A glutamate on a loop, beside a patch of phenylalanine and leucine side chains, is the landmark of this site on a HEPN domain-containing protein from the Bacteroidota/Chlorobiota group. All structures and outcomes here come from computation, not measurement.

Target sequence: MLTKEEHIEYWINSAEEDWKAVYSLLKGKNYVQALFFGHLVLEKISKAIWVKHNESNIPPKIHNILKLLSQTPVNLNQEQQEYLIEVNKFQLEGRYPDYLNNIFKICTLEYTENSLKKIDEIRVCLIKNLL

The starting minibinder, 92 residues long: GEITLEEAKEKVEELAKQAKEILEKIIEKYGDSAKESGLEYPRDRLAAFEQIVKYAEQLEEAGDEEGAIEIYNFAILFVETFIKDLEYEFLQ

Predicted starting complex, target first:
Amino acid sequence: MLTKEEHIEYWINSAEEDWKAVYSLLKGKNYVQALFFGHLVLEKISKAIWVKHNESNIPPKIHNILKLLSQTPVNLNQEQQEYLIEVNKFQLEGRYPDYLNNIFKICTLEYTENSLKKIDEIRVCLIKNLL
Amino acid sequence: GEITLEEAKEKVEELAKQAKEILEKIIEKYGDSAKESGLEYPRDRLAAFEQIVKYAEQLEEAGDEEGAIEIYNFAILFVETFIKDLEYEFLQ
Repeated sequence: MLTKEEHIEYWINSAEEDWKAVYSLLKGKNYVQALFFGHLVLEKISKAIWVKHNESNIPPKIHNILKLLSQTPVNLNQEQQEYLIEVNKFQLEGRYPDYLNNIFKICTLEYTENSLKKIDEIRVCLIKNLL
Repeated sequence: GEITLEEAKEKVEELAKQAKEILEKIIEKYGDSAKESGLEYPRDRLAAFEQIVKYAEQLEEAGDEEGAIEIYNFAILFVETFIKDLEYEFLQ
């Protein structure tokens, strides 16, 4: 039976592996893919934070980062909260089939680098909450 | 290390089987109630994987082999990530 700390560590380590994938995908010009993993990294860190601050070791089985964080004492500024709404566009579960074609059109290099910069800033902020 | 179109499709097929088997194990352990067991969540992940594969197949059918390989590779990364997470979340 895993301890609360081992559950937290699972999500942190899984997020770190995915963050390495972000860099590899960006280097290969796989922009939509990099942004999908960027969102997933934030989701997993948010699940780690959820486990830290709640009695249960089983976080809600959802993809919405703001909803996860709403059950924690984490405070993000207005700009970060607005961006977390925007980053949901890179979460692919529950989308209609034509969604991928549309999202590929907007993910240029510049858009992707700007988005990943904001994702990294939030990632660093969330990781500090786990320390 | 890039893979060929055939290698990508073979890997996708193997992972699709693994993902389906994991979902079946989850259903066996928790029952088929999506709301009470949270089964909507793993079903959404499998459906997303299938949509990514379908998109790759559309690119292949249109003659865009390089694009198809790229999206098959994405499908592989996508499903490998959540197979590990589903095993942890439901089957540990």

That glutamate is the target's E93. From the binder's second helix, R45 forms salt bridges with it and with target E43. From the third helix, F74, L77 and F78 cover the hydrophobic patch around target F36 and F37, while D85 and Y88 meet the target helix bearing Y10. This design is the first incumbent, the best so far, on which mutations are made until another replaces it.

Round 1 makes A19Y and A48I, and predicted affinity goes down. Binder position 19 has no lasting contact with the target in either form. At position 48, alanine rests against target E93, and isoleucine also reaches L92, but binder R45 loses its salt bridge to E93. The branched side chain may crowd that glutamate, although A19Y could contribute through the binder's fold.

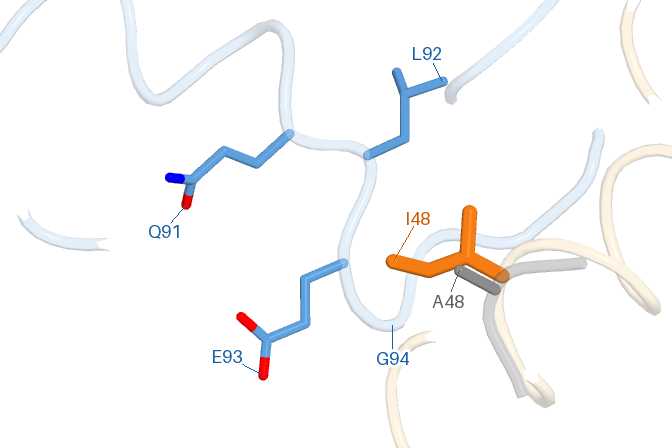
A48I beside target L92 and E93, with the old side chain gray, the new one orange and target residues blue. Throughout, dashed lines are the polar contacts of just the one model drawn; the description keeps to bonds found in a majority of the models.

Round 2 pairs Y88W with E89R, and the modelled interface is likely far worse than the incumbent's. Binder Y88 ordinarily lies among target L2, H7, Y10 and W11, and E89 forms a salt bridge with target K47. The variant cannot be placed reliably. Tryptophan may be too bulky here, and arginine would bring a positive charge toward the lysine.

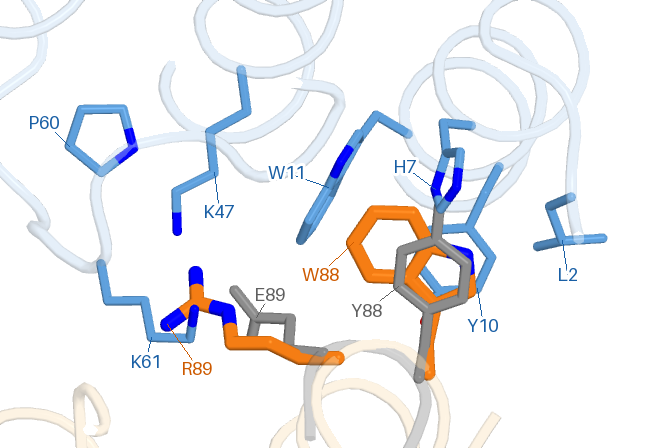
Y88W and E89R, overlaid on the incumbent's pose, near target H7, Y10, W11 and K47.

Following D44Y and F78N in round 3, the target is expected to be bound far more weakly. Binder D44 only grazes target E93 and G94, whereas F78 presses against F36 and E93. No dependable pose emerges. A small polar amide is plausibly a poor cover for the hydrophobic patch, but the added tyrosine may also interfere.

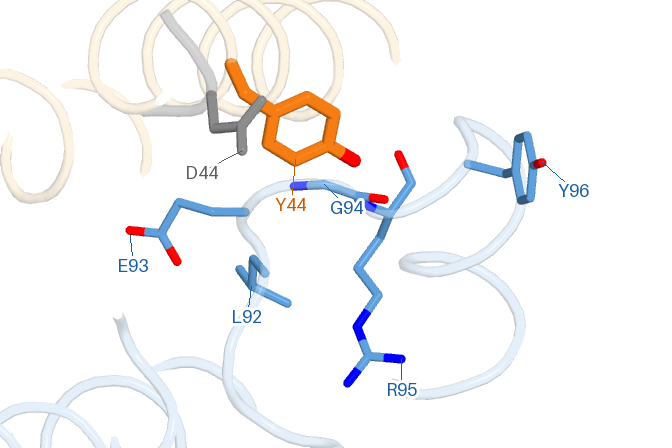
D44Y, overlaid on the incumbent's pose, along the target loop from L92 to Y96.

With F74Y and F78I in round 4, predicted binding falls steeply. Binder F74 nestles against target Q33, F36 and L92, but the tyrosine meets S24 instead, and I78 trades F36 and E93 for F37. The binder's second helix also loses contact with target L100 and N101. Either a hydroxyl that is hard to bury or the loss of the neighbouring ring could unseat the aromatic core.

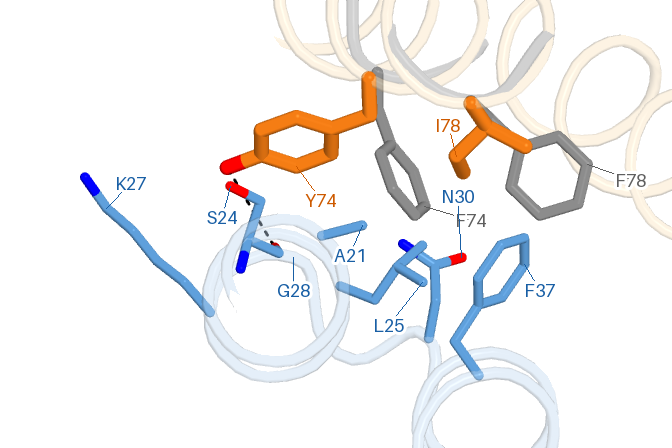
F74Y and F78I near target S24 and F37, with the old binder overlaid on the new pose.

Round 5 brings R45V and Y55F, and predicted affinity drops sharply. Valine keeps none of the arginine's contacts, including the salt bridges to target E43 and E93. Binder F55 retains target N101 but lets go of L100 and F104. Leaving two acidic groups without their partner seems costly, though the mutations are not tested apart.

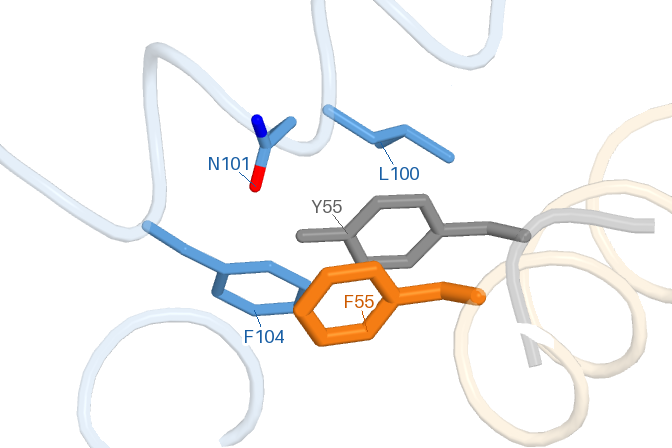
Y55F with target L100, N101 and F104.

For K84R and D85T in round 6, the computed interface is likely much poorer than the incumbent's. Binder K84 pairs with target E17, while D85 hydrogen-bonds to Y10 and S14 and pairs with K44. The variant has no trustworthy pose. Arginine preserves a charge and threonine removes one, which makes D85T the more natural suspect.

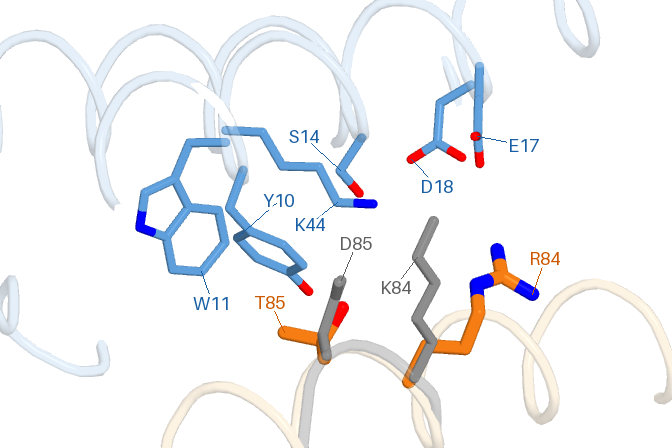
K84R and D85T among target Y10, S14, E17 and K44.

After R45M and F90V in round 7, the target is predicted to be held far less well. The starting arginine bridges target E43 and E93, and binder F90 leans on target K61. Where the replacements sit is uncertain, but methionine offers length without charge, and valine has less surface to lay along a lysine.

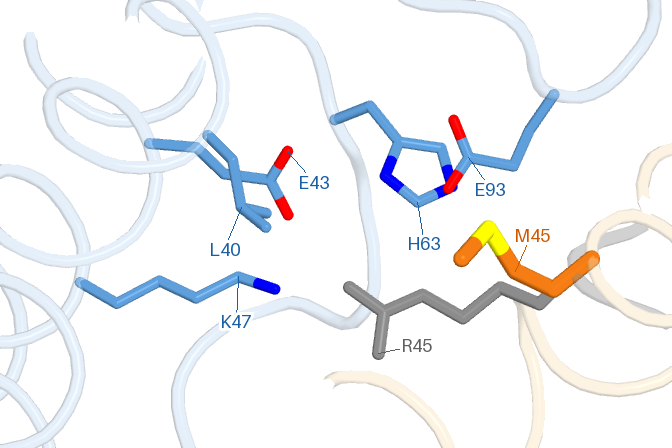
R45M, overlaid on the incumbent's pose, near target E43, H63 and E93.

What E70I and E89I do to predicted binding in round 8 is lower it greatly. Binder E70 touches target N30, and E89 touches W11 while pairing with K47. The variant finds no convincing placement. Isoleucine cannot keep that salt bridge, and may suit these partly polar edges poorly.

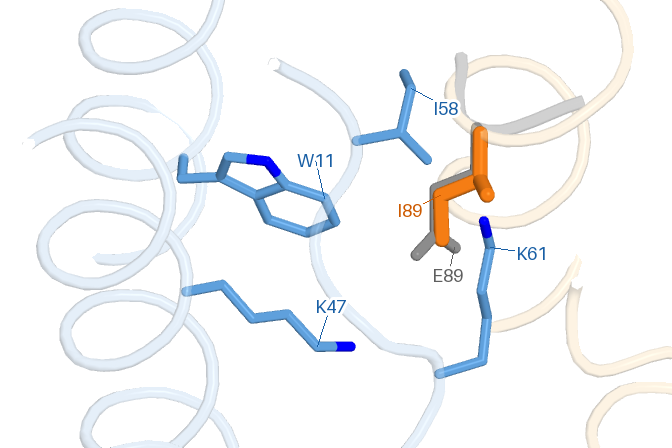
E89I with target W11, K47, I58 and K61.

Round 9 combines K84I and F90L, and predicted affinity is much lower. Binder K84 has a salt bridge to target E17 and a backbone hydrogen bond with Y10, and F90 lies against K61. Without a reliable pose, the lost charge and the lost ring both remain possible causes.

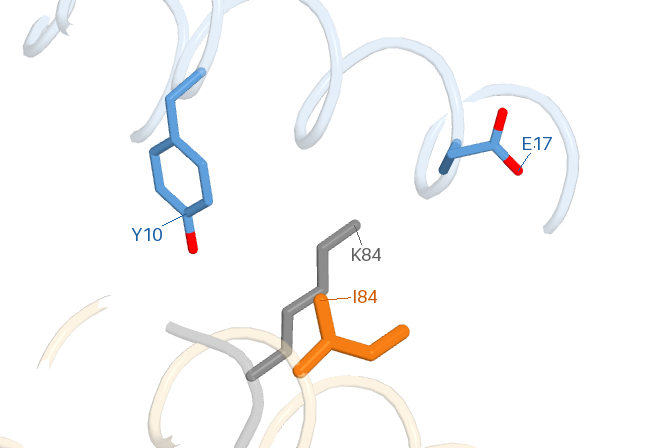
K84I with target Y10 and E17.

With Q51Y and F90V in round 10, the modelled interface is likely far inferior. The tyrosine adds target Y96 to the glutamine's contact with P97, but valine loses hold of target K61. Nearby, binder E89 gives up target W11 and K47, and Y88 no longer rests on H7. Loosening the end of the third helix appears to outweigh any gain at the loop.

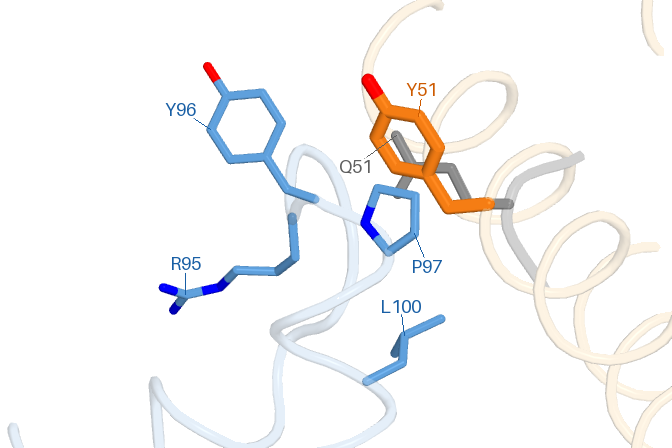
Q51Y beside target Y96 and P97.

Following L77I and K84E in round 11, the target is expected to be bound much less tightly. Binder L77 covers target L25 and F37, and K84 pairs with E17. The variant's position is unresolved. Glutamate would face a like charge, and isoleucine, branching close to the backbone, may fit the helix and the patch less well.

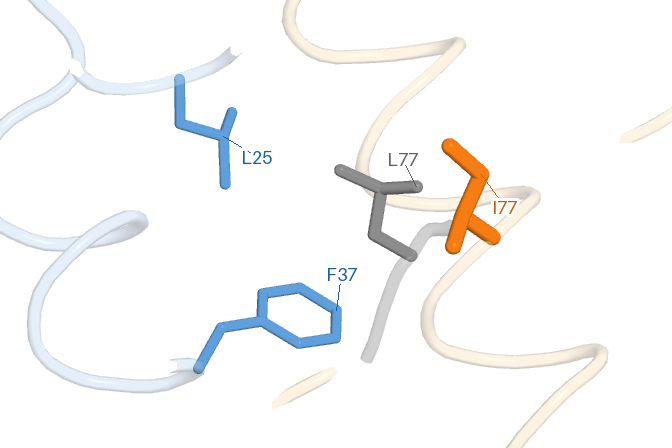
L77I with target L25 and F37.

With R43L and Y88F in round 12, predicted binding goes up. Binder position 43 makes no stable target contact before or after. F88 keeps the tyrosine's place among target L2, H7, Y10 and W11 without its hydrogen bond to H7, suggesting that the ring matters more than the hydroxyl. The contacts do not explain the gain, which could come from either mutation. Both carry forward in the new incumbent.

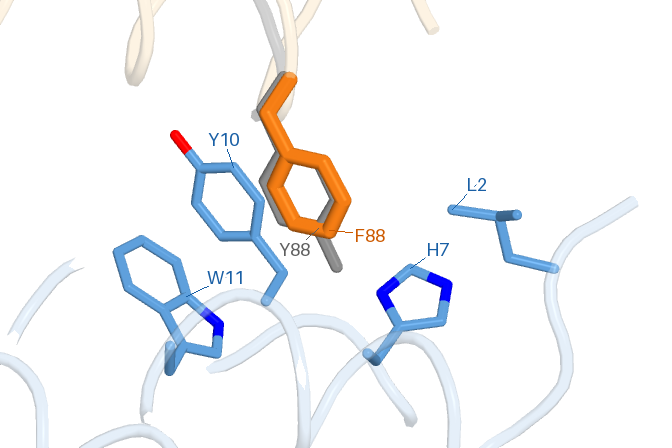
Y88F among target L2, H7, Y10 and W11.

Round 13 makes F78L and T81A, and predicted affinity falls a long way. Binder F78 sits against target F36 and E93, whereas leucine merely brushes F37 and L40. Alanine loses even the threonine's light contacts around target D18 and K44. Binder F74 and L77 also lose target L92 and L25 respectively, so the smaller pair probably leaves the centre underfilled.

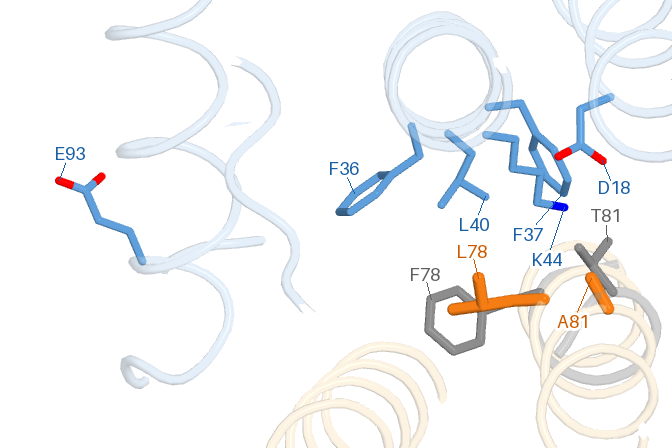
F78L and T81A near target D18, F36, F37, L40 and K44.

For Q58N and D85W in round 14, the computed interface is likely far worse than the incumbent's. Binder Q58 scarcely reaches target N101, while D85 ties together Y10, S14 and K44. No credible pose results. Tryptophan is bulky and uncharged, and together with round 6 this suggests that the site favors aspartate's compact carboxylate.

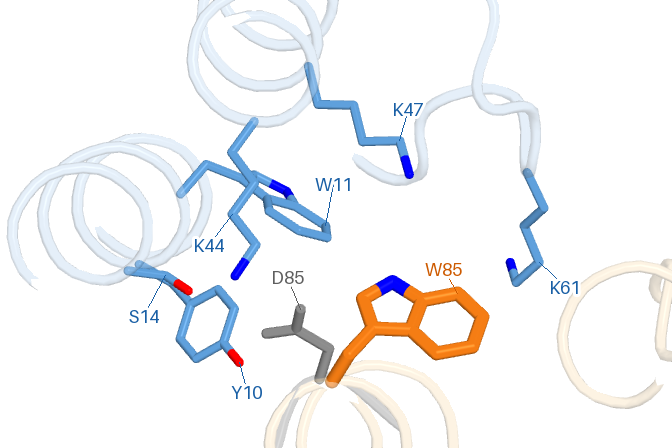
D85W, overlaid on the incumbent's pose, near target Y10, S14 and K44.

After F74E and T81A in round 15, the target is predicted to be bound far more loosely. The binder shifts, and position 74 leaves target Q33, F36, F37 and L92 for L25. A81 retains only a faint contact with target D18. The cost of burying a charge among hydrophobic side chains is a likely cause, though T81A may share the blame.

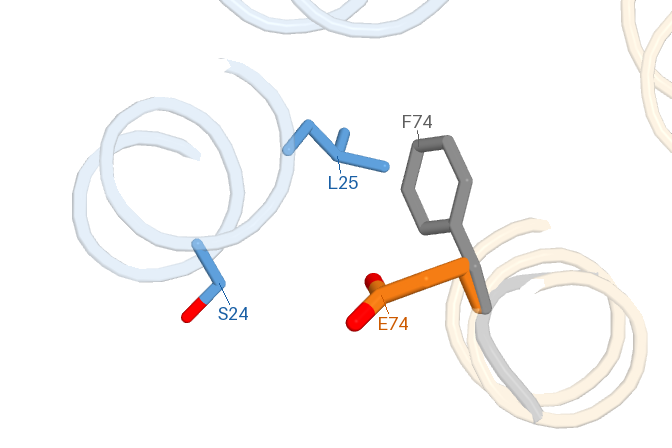
F74E near target S24 and L25, with the old binder overlaid on the new pose.

What F88Y and E89T bring in round 16 is a large drop in predicted binding. In the incumbent, both positions touch target W11, and F88 also meets L2, H7 and Y10. The variant cannot be positioned with confidence. Since tyrosine fits at 88 in the starting design, suspicion falls on threonine, which removes a charge and tends to weaken helices.

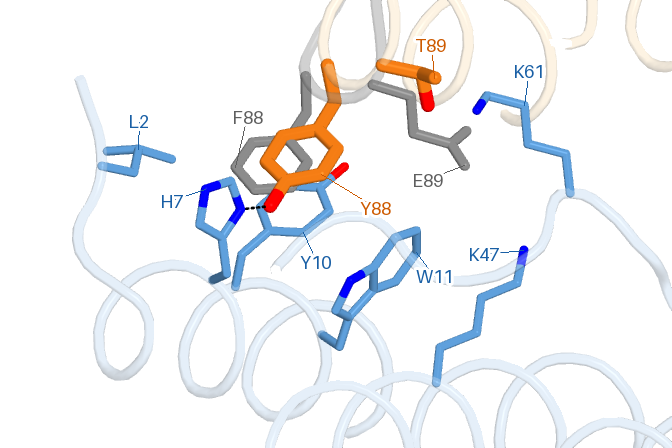
F88Y and E89T near target H7, Y10, W11 and K47.

Round 17 introduces S37Q and F74Q, and predicted affinity declines steeply. Binder position 37, on a loop, skims target K61 either way. Q74 abandons the phenylalanine's pocket for target L25, the pose moves, and the second helix loses contacts with target H63, E93 and N101. The resemblance to round 15 suggests that even an uncharged polar group is unsuited to this pocket.

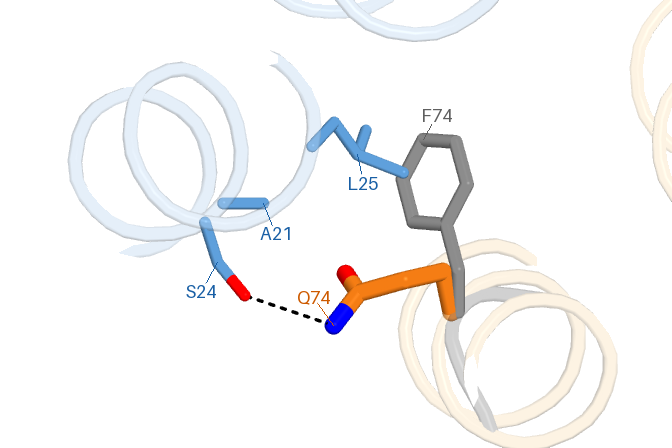
F74Q near target A21, S24 and L25, with the old binder overlaid on the new pose.

With F74W and L77M in round 18, the modelled interface is likely better than the incumbent's. Tryptophan keeps target Q33, F36 and L92, gives up F37, and reaches V32, L100 and F104. Methionine holds the leucine's partners, target L25 and F37, and adds A21. Binder R45 and T81 gain hydrogen bonds to target H63 and K44 respectively, although K84 loses its salt bridge and Q51 comes off target P97. The larger ring and flexible chain appear to fill the hydrophobic surface more completely. Their contributions cannot be separated, and both join the incumbent.

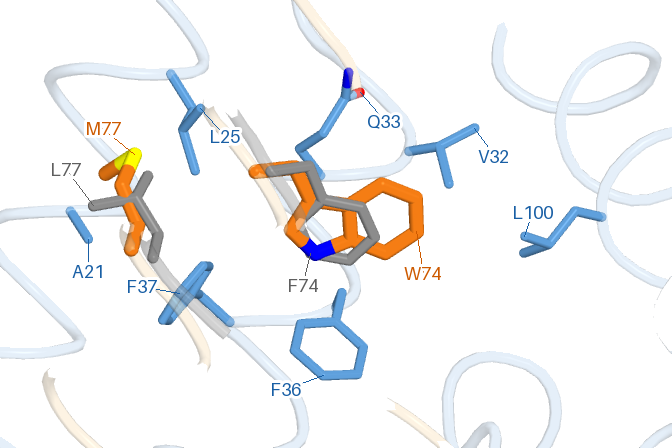
F74W and L77M among target A21, L25, V32, F36, F37 and L100.

Following Y55N and E89D in round 19, the target is expected to be held much more weakly. Binder Y55 spans target L100, N101 and F104, but asparagine reaches only L100. D89 keeps target W11 and adds K61. Binder W74 loses target L92 and L100, and R45 its salt bridge to E93. The tyrosine may brace the pocket around W74, though an effect of the shorter acid cannot be excluded.

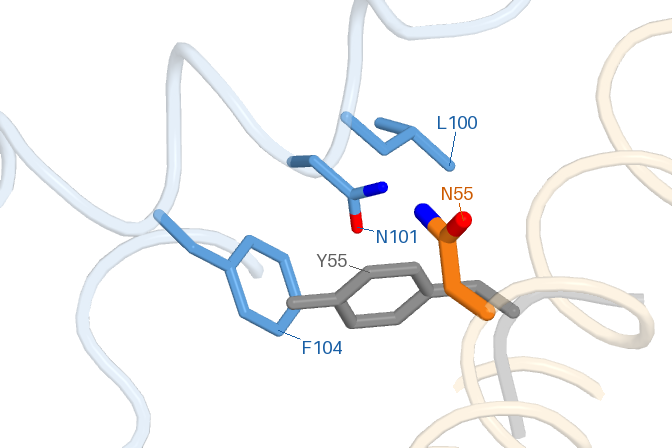
Y55N with target L100, N101 and F104.

The best design is that of round 18, carrying R43L, F74W, L77M and Y88F. It is predicted to bind far better than the starting design, and its interface is modelled with confidence.

Final sequence: GEITLEEAKEKVEELAKQAKEILEKIIEKYGDSAKESGLEYPLDRLAAFEQIVKYAEQLEEAGDEEGAIEIYNWAIMFVETFIKDLEFEFLQ

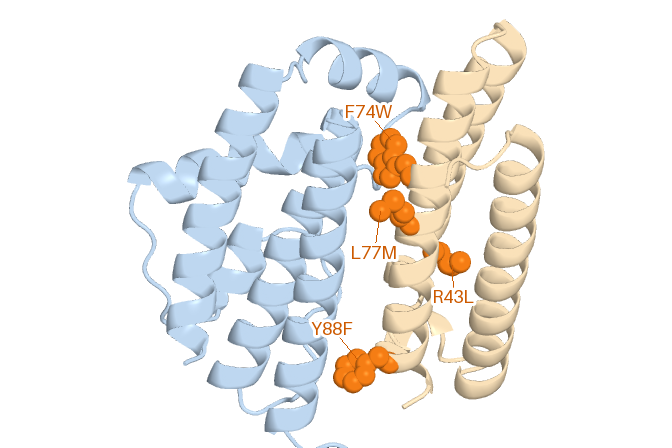
The whole final complex, with the target pale blue, the binder pale orange and the side chains changed from the start as orange spheres.

The predictions favor a binder with a full hydrophobic centre: tryptophan at 74 between target F36, L92 and F104, methionine at 77 over L25 and F37, and phenylalanine at 78 against F36 and L40. Aromatic rings flank it, with binder Y55 on target L100 and F104, and binder F88 by target Y10 and W11. The polar anchors are an arginine at 45 for target E43 and E93, and an aspartate at 85 for target Y10, S14 and K44. The favored design also keeps a small residue at 48, threonine at 81, glutamate at 89 and phenylalanine at 90.

The predictions argue against polar groups such as an acid or amide at 74, smaller side chains at 78, and removing the charge at 45 or 85. Because every round changes two residues, each of these single-position preferences is an inference.